# Designing a nanobody against a GIY-YIG nuclease family protein

How does a binder grip a surface that mixes exposed hydrocarbon with many negative charges? Nonpolar side chains favor burial, but covering a carboxylate strips away its water, a cost usually repaid with hydrogen bonds or a salt bridge. That is the problem at this site on a GIY-YIG nuclease family protein from Eggerthellaceae, where an acidic helix lies beside a strand and loop.

Target sequence: MDKSRRSQLKREALSFKPRMGVVRFLCKETGERFLVAAPNVEARVNRVRLQVETGTMRNKRFEELWRRCGEEGFEVSVAEELEYADGVEDYTDELDILLQICLERDGGAQRL

Starting nanobody: QVQLVESGGGSVQAGGSLRLSCAASGYTVSTNHMAWFRQAPGKGDERVAVILSKSGSTNYADSVKGRFTISQDNAKNTVYLQMNSLKPEDTALYYCASLRPGRGGLSYGNWGQGTQVTVSS

Computed backbone of the complex, before any changes:
């Protein structure tokens, strides 16, 4: 295997780290905002869809709004992003801190 | 036994710059999440900047974003706040603290006495 090719593939694999941070779900009709921290933003959004579809979403106000307004009735965005660092495998405490910062800045928002 | 000592405050005209320092003992700044706060006369505390120890990620209040930069120097066990394009509304007592997740919010360590920043128009 070409040494240069192997190094390129390794760099590309490392560059595919998922976005990490706080996801914001805004109901466009009511202005209500729901926040959740996740180590993989895209995967968390997919899980939220599944939880509503299967009736397992714990935030019942969010579930009600999602069923009434549909996914297109929500704006889904990343409120704050958390950076990766070499040698760090557990970002739980930093994600918790970041979520609290977001909730304090948006006093009407609630945890998802 | 934690002690945080802020310095670098002073008087400056609007548009000027200051660099605040927060020297720590009993805490290691490279392993603790750190924040800068300010308290303006007659107002509550505002958290203006955070630096997260694991990721190195920083976060700023909207009122200072783009003008203030938090950083740390592990060799000196010190956290800095670089304040540029200062405005009269930045006038406040500035102080630092360590932070971590707490029950129902954030938990902060001991506070120093702070360093006064006065910005004249």
């Amino acid at each position: 295997m070409d040494k240069s090719r192997r190094s390129q593939l390794k760099r590309e694999a490392l560059s595919f780290k998922p976005r990490m941070g706080v996801v914001r779900f805004l109901c466009k009709e009511t202005g209500e905002r729901f926040l959740v921290a996740a180590p993989n933003v895209e995967a968390r959004v997919n899980r939220v869809r599944l939880q509503v579809e299967t009736g397992t979403m714990r935030n019942k106000r969010f579930e009600e709004l999602w069923r009434r307004c549909g996914e297109e009735g929500f704006e889904v965005s990343v409120a704050e992003e958390l950076e990766y660092a070499d040698g760090v495998e557990d970002y739980t405490d930093e994600l918790d801190i970041l979520l609290q910062i977001c909730l304090e800045r948006d006093g009407g928002a609630q945890r998802l | 036994q934690v002690q945080l000592v802020e310095s670098g405050g002073g008087s400056v005209q609007a548009g000027g710059s200051l660099r605040l320092s927060c020297a720590a003992s009993g805490y290691t700044v490279s392993t603790n999440h750190m924040a800068w706060f300010r308290q303006a006369p007659g107002k509550g505390d505002e958290r203006v900047a955070v630096i997260l120890s694991k990721s190195g990620s920083t976060n700023y209040a909207d009122s200072v974003k783009g003008r203030f930069t938090i950083s740390q120097d592990n060799a000196k066990n010190t956290v800095y706040l670089q304040m540029n394009s200062l405005k009269p509304e930045d006038t406040a007592l500035y102080y630092c603290a360590s932070l971590r997740p707490g029950r129902g919010g954030l938990s902060y360590g001991n506070w120093g006495q702070g360093t006064q920043v006065t910005v004249s128009s």

Numbering is sequential along each chain. All structures and outcomes here are computed, with each substitution judged from a predicted complex rather than an experiment.

At the start, the binder's CDR2 meets the target's E94 and the neighboring loop, while CDR1 and CDR3 rest against the helix around the target's I97. Each mutant is built on, and compared with, the best design so far: the incumbent.

1. The predicted verdict on N59P is essentially unchanged binding. The binder's N59, in CDR2, hydrogen-bonds to the target's E80 and R105. Proline gives up those bonds and rests against the target's L98. Exposed hydrogen bonds compete with water, so they may be worth little more than this nonpolar contact. The starting design remains the incumbent.

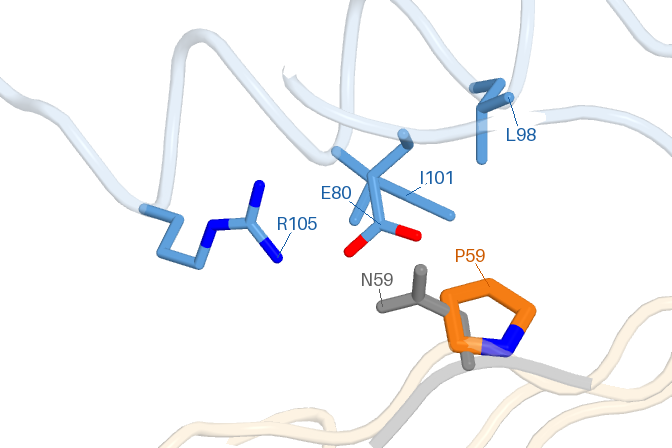
N59P near the target's E80, L98, I101 and R105, with the old side chain gray, the new one orange and target residues blue. The close-ups each come from a single predicted structure, whose polar contacts are dashed; the text counts only contacts that most of the models share.

2. Here R100K is examined, and modelled binding is unaffected by it. Arginine and lysine at this CDR3 position both only graze the target's I97. The positive charge is conserved, and the incumbent stays.

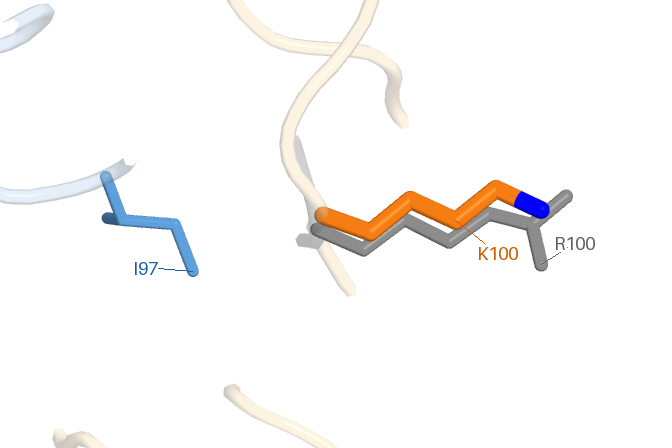
R100K beside the target's I97.

3. If P101S is introduced into the binder, binding is predicted to improve. In CDR3, proline lies against the target's D93, D96 and I97. Serine concentrates on D96, touching it and donating a hydrogen bond. A small polar residue plausibly suits this acidic edge better than a ring with no donor, though a freer backbone may also help. This mutant becomes the incumbent.

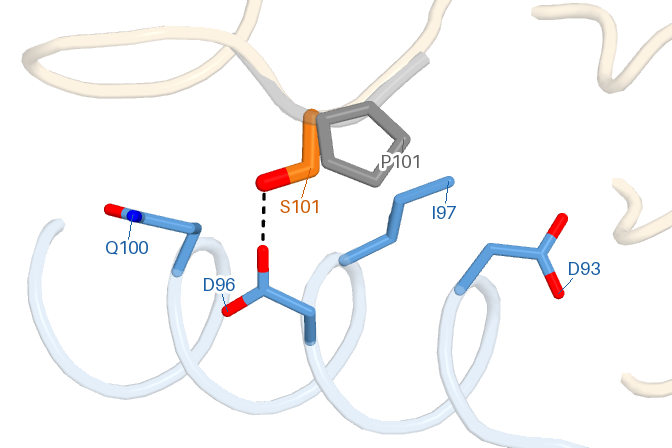
P101S with the target's D93, D96, I97 and Q100.

4. If R103A is made, the binder is expected to bind about equally well. Neither side chain at this CDR3 position keeps contact with the target, suggesting that a positive charge needs a nearby partner to be useful. R103 stays.

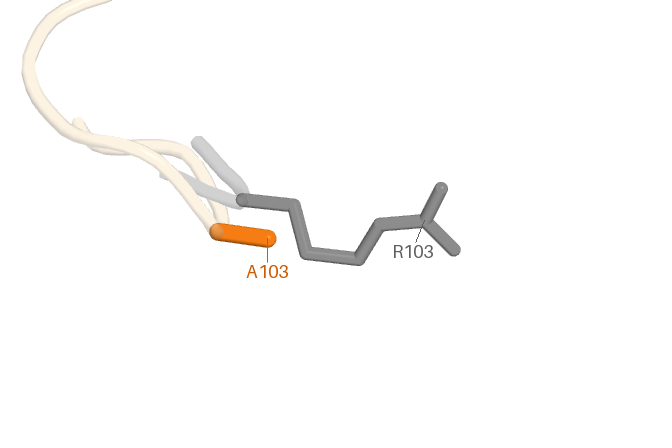
R103A, with no target residue close enough to draw.

5. The computed verdict on G104N is little change in binding. Also in CDR3, glycine has no lasting target contact, and asparagine's amide finds none either. The substitution is dropped.

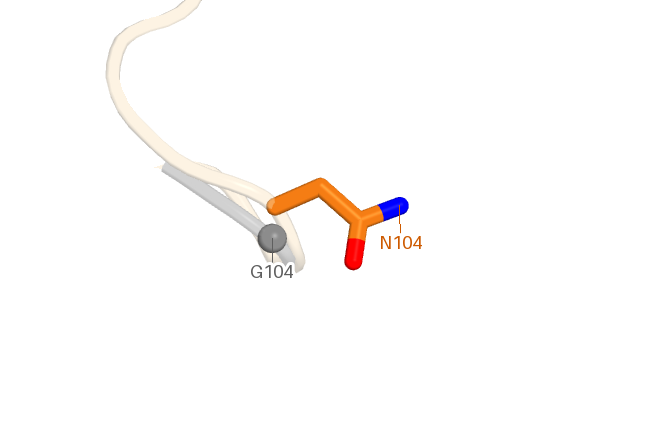
G104N, with no target residue in range.

6. Here S57F is examined, and predicted binding is diminished by it. The binder's S57, in CDR2, touches the target's E83 and hydrogen-bonds to its backbone. Phenylalanine cannot make that bond and instead meets the target's L82, E94 and I97, with the binder in a different pose. The rearrangement may cost more than the ring gains. The incumbent stands.

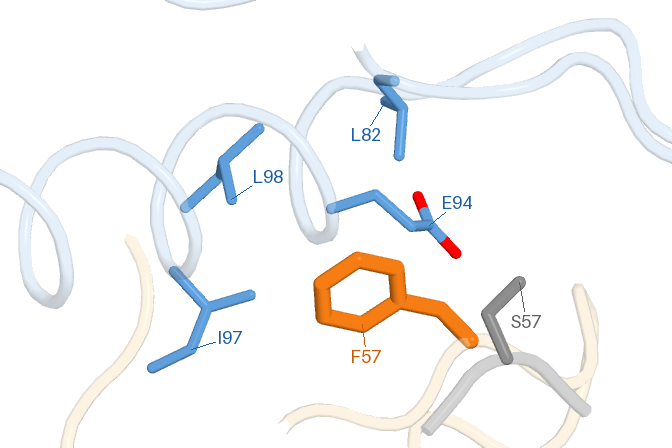
S57F with the target's L82, E94, I97 and L98, the old binder overlaid on the new pose.

7. If K54H/S55R is introduced, modelled binding weakens sharply. In CDR2, K54 forms a salt bridge with the target's D93 and hydrogen-bonds to the D90 backbone, while S55's hydroxyl and the backbone of both residues bond to the target's E94. Histidine retains only a contact with the target's V88, arginine finds no stable partner, and the binder's S53 loses its bond to E94 too. Dismantling this network probably explains the drop, but the blame cannot be divided. Both substitutions are discarded.

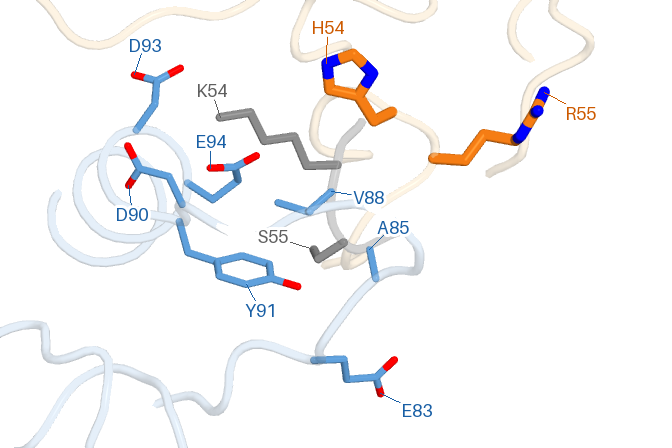
K54H/S55R near the target's V88, D90, Y91, D93 and E94.

8. If R100K is made again, now alongside S101, the binder should bind about equally well by prediction. Either side chain still just brushes the target's I97, and arginine is retained.

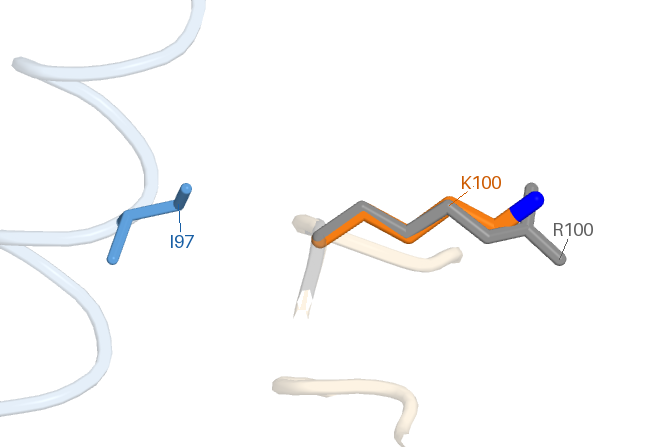
R100K and the target's I97.

9. The predicted verdict on S57F/G102S is improved binding. F57 trades serine's contacts with the target's E83 for packing against E80, L82 and L98, where the leucines offer a natural nonpolar seat. The binder's K54 gains contact with the target's Y91, and its L99 and S101 with I97, while V50 and N59 lose their partners. In CDR3, position 102 has no steady contact as glycine or serine. Since S57F alone fared worse, G102S appears to matter, perhaps by shaping its loop, though the contacts do not show how. The pair is carried forward as the new incumbent.

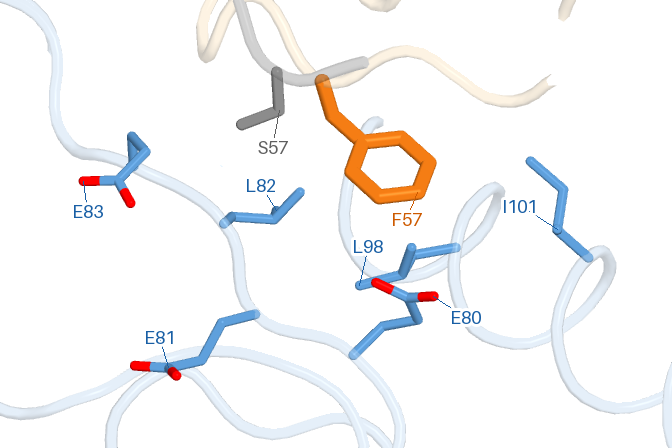
S57F with the target's E80, L82, E83 and L98.

10. Here T31K is examined, and computed binding is largely unaffected. Neither threonine nor lysine at this CDR1 position engages the target, so the added charge apparently goes unused. T31 stays.

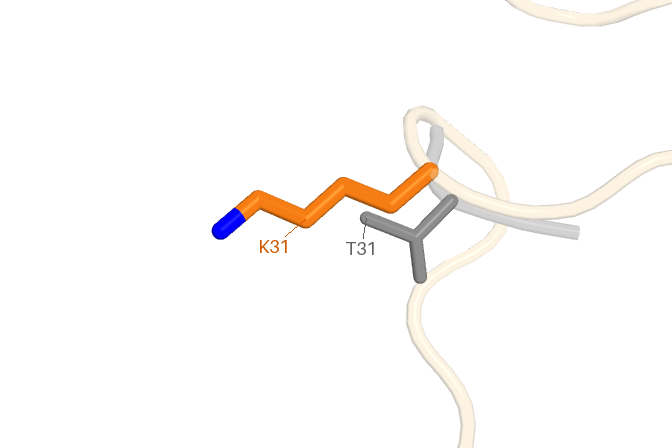
T31K, with no target residue near enough to show.

11. If S55E is introduced, binding is expected to weaken greatly. The binder's S55 touches the target's L82 and bonds to E94 through both backbone and hydroxyl. Glutamate replaces a small donor with a longer, negative side chain, a likely mismatch for E94. The binder adopts another pose, and even there E55 lies near a like charge, the target's E104. Serine is kept.

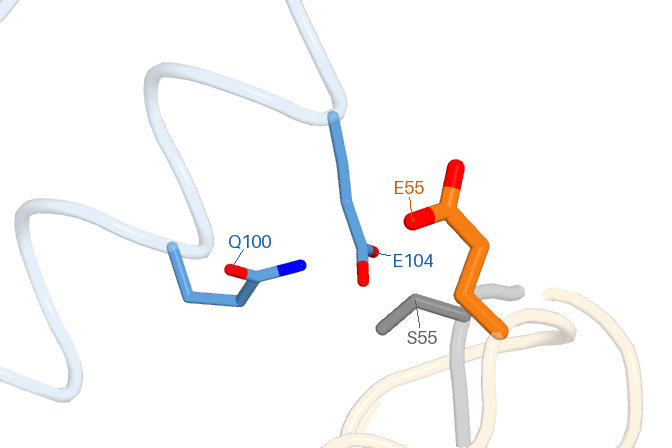
S55E near the target's Q100 and E104, the old binder overlaid on the new pose.

12. If F57P is made, the binder is predicted to bind far worse. Of the ring's partners on the target, proline keeps L82 but loses E80 and L98. The binder's K54 also loses its salt bridge to the target's D93 and its backbone bond to E94, suggesting that proline distorts CDR2. Hydrogen bonds regained by the binder's N59 and S101 do not compensate, and F57 remains.

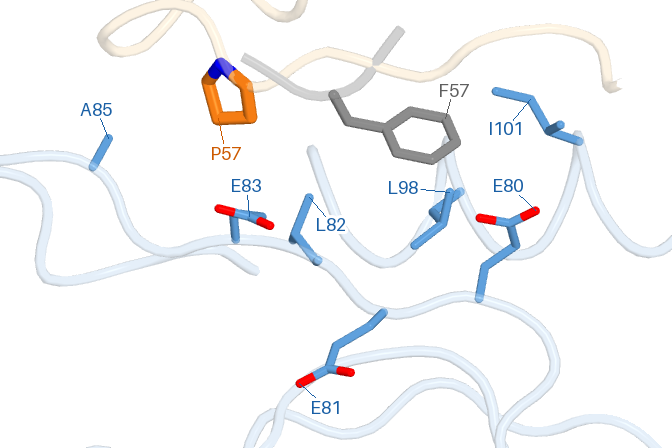
F57P with the target's E80, L82 and L98.

13. The modelled verdict on G104A is unchanged binding. The binder's glycine now skims the target's Q100 and R111, while alanine makes no lasting contact. As with asparagine, little seems at stake here, and the incumbent holds.

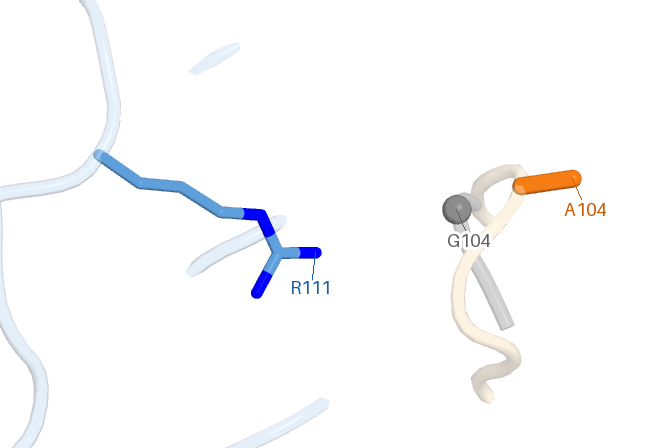
G104A near the target's R111.

14. Here L52F/R100Y is examined, and predicted binding is diminished. In CDR2, L52 packs against the target's E94 and I97. Phenylalanine also reaches L82, L98 and I101, but the binder's S55 loses contact with L82. Tyrosine, like arginine, hardly meets the target's I97. Crowding by the larger residue at 52 is plausible, although neither substitution is tested alone. Neither is kept.

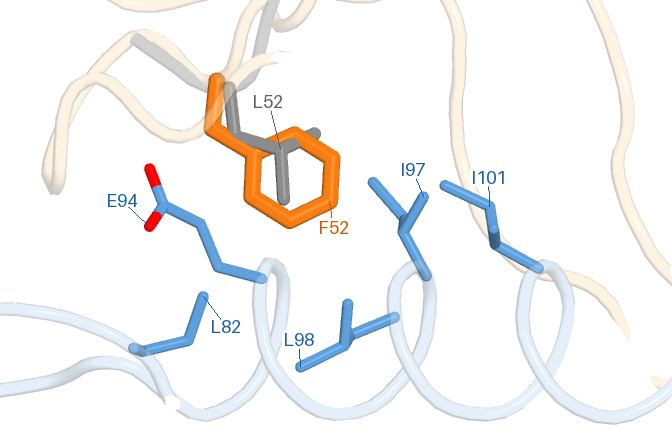
L52F among the target's L82, E94, I97, L98 and I101.

15. If S53P/F57L is introduced, computed binding weakens severely. The backbone of the binder's S53 hydrogen-bonds to the target's E94; proline has no amide hydrogen to donate and makes only a glancing contact. Leucine at 57 retains the target's L82 and L98 but misses E80. Either loss could contribute, and the incumbent is unchanged.

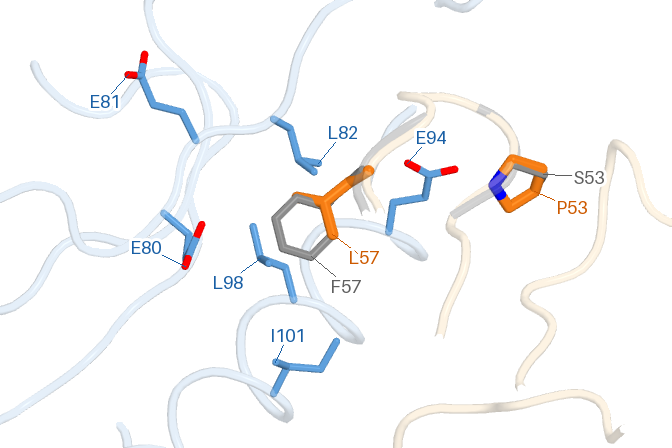
S53P/F57L near the target's E80, L82, E94 and L98.

16. If F57Y is made, the binder is expected to bind worse. In a different pose, the ring leaves the target's E80, L82 and L98 for D96, I97 and Q100, hydrogen-bonding to D96. The added hydroxyl may fit poorly in the original seat. Phenylalanine stays.

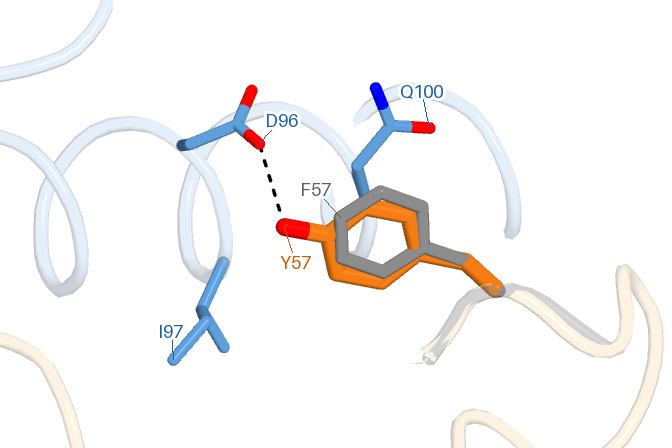
F57Y with the target's D96, I97 and Q100, the old binder overlaid on the new pose.

17. The predicted verdict on L52A is greatly reduced binding. Alanine still touches the target's E94 but no longer reaches I97. Its neighbors shift, with the binder's K54 losing the target's V88 and its bond to the D90 backbone. Leucine seems both to cover nonpolar surface and to brace CDR2, and it is retained.

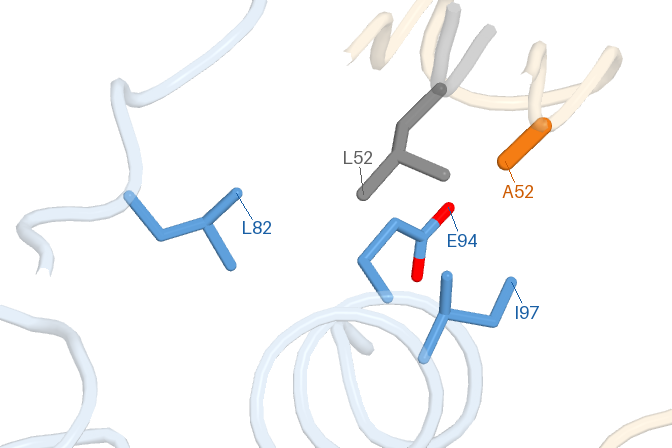
L52A with the target's L82, E94 and I97.

18. Here F57M is examined, and modelled binding is diminished by it. Methionine reaches the same target residues, E80, L82 and L98, but the binder's K54 loses contact with the target's Y91, and its L99 with I97. A flexible chain may hold the interface less firmly than a flat ring. The incumbent stays.

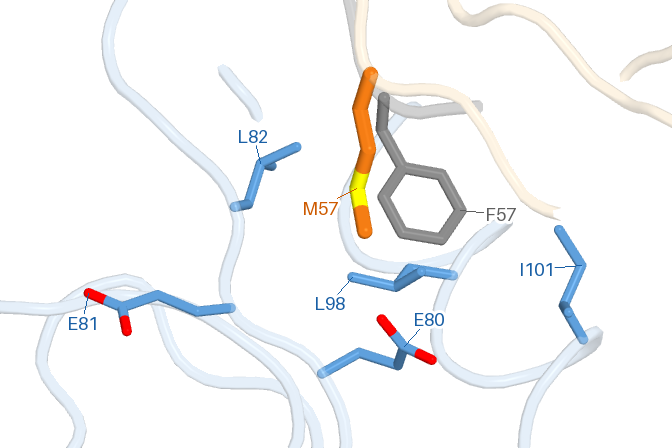
F57M against the target's E80, L82 and L98.

The best design overall is mutant 9, carrying S57F/P101S/G102S. Its complex is confidently modelled, and its predicted binding is far better than at the start.

Final nanobody: QVQLVESGGGSVQAGGSLRLSCAASGYTVSTNHMAWFRQAPGKGDERVAVILSKSGFTNYADSVKGRFTISQDNAKNTVYLQMNSLKPEDTALYYCASLRSSRGGLSYGNWGQGTQVTVSS

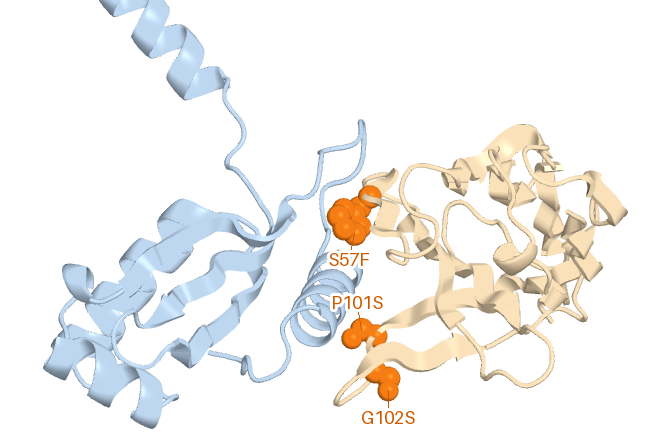
The final complex, with the target pale blue, the binder pale orange and the side chains that differ from the start as orange spheres.

For this target, the predictions favor a CDR2 that satisfies the acids precisely. Binder positions 53 to 55 bond to the target's E94 through their backbone, with a small hydroxyl at 55 and a lysine at 54 reaching D93. Beside them, the models prefer a mid-sized nonpolar leucine at 52 against the target's I97, and phenylalanine at 57 against L82 and L98, provided S102 accompanies it. Serine is favored over proline at 101, near the target's D96, although its hydrogen bond does not persist in the final model.

The binder's H33, L99 and L106 also cover the target's I97, and its framework R47 pairs with E104, but none of these binder positions is varied. Positions 31, 59, 100, 103 and 104 tolerate the single substitutions tried, without predicted gain. The predictions argue against negative charge at 55, shrinking 52, replacing F57 with proline, tyrosine or methionine, and any change that disturbs the hydrogen bonds around the target's E94.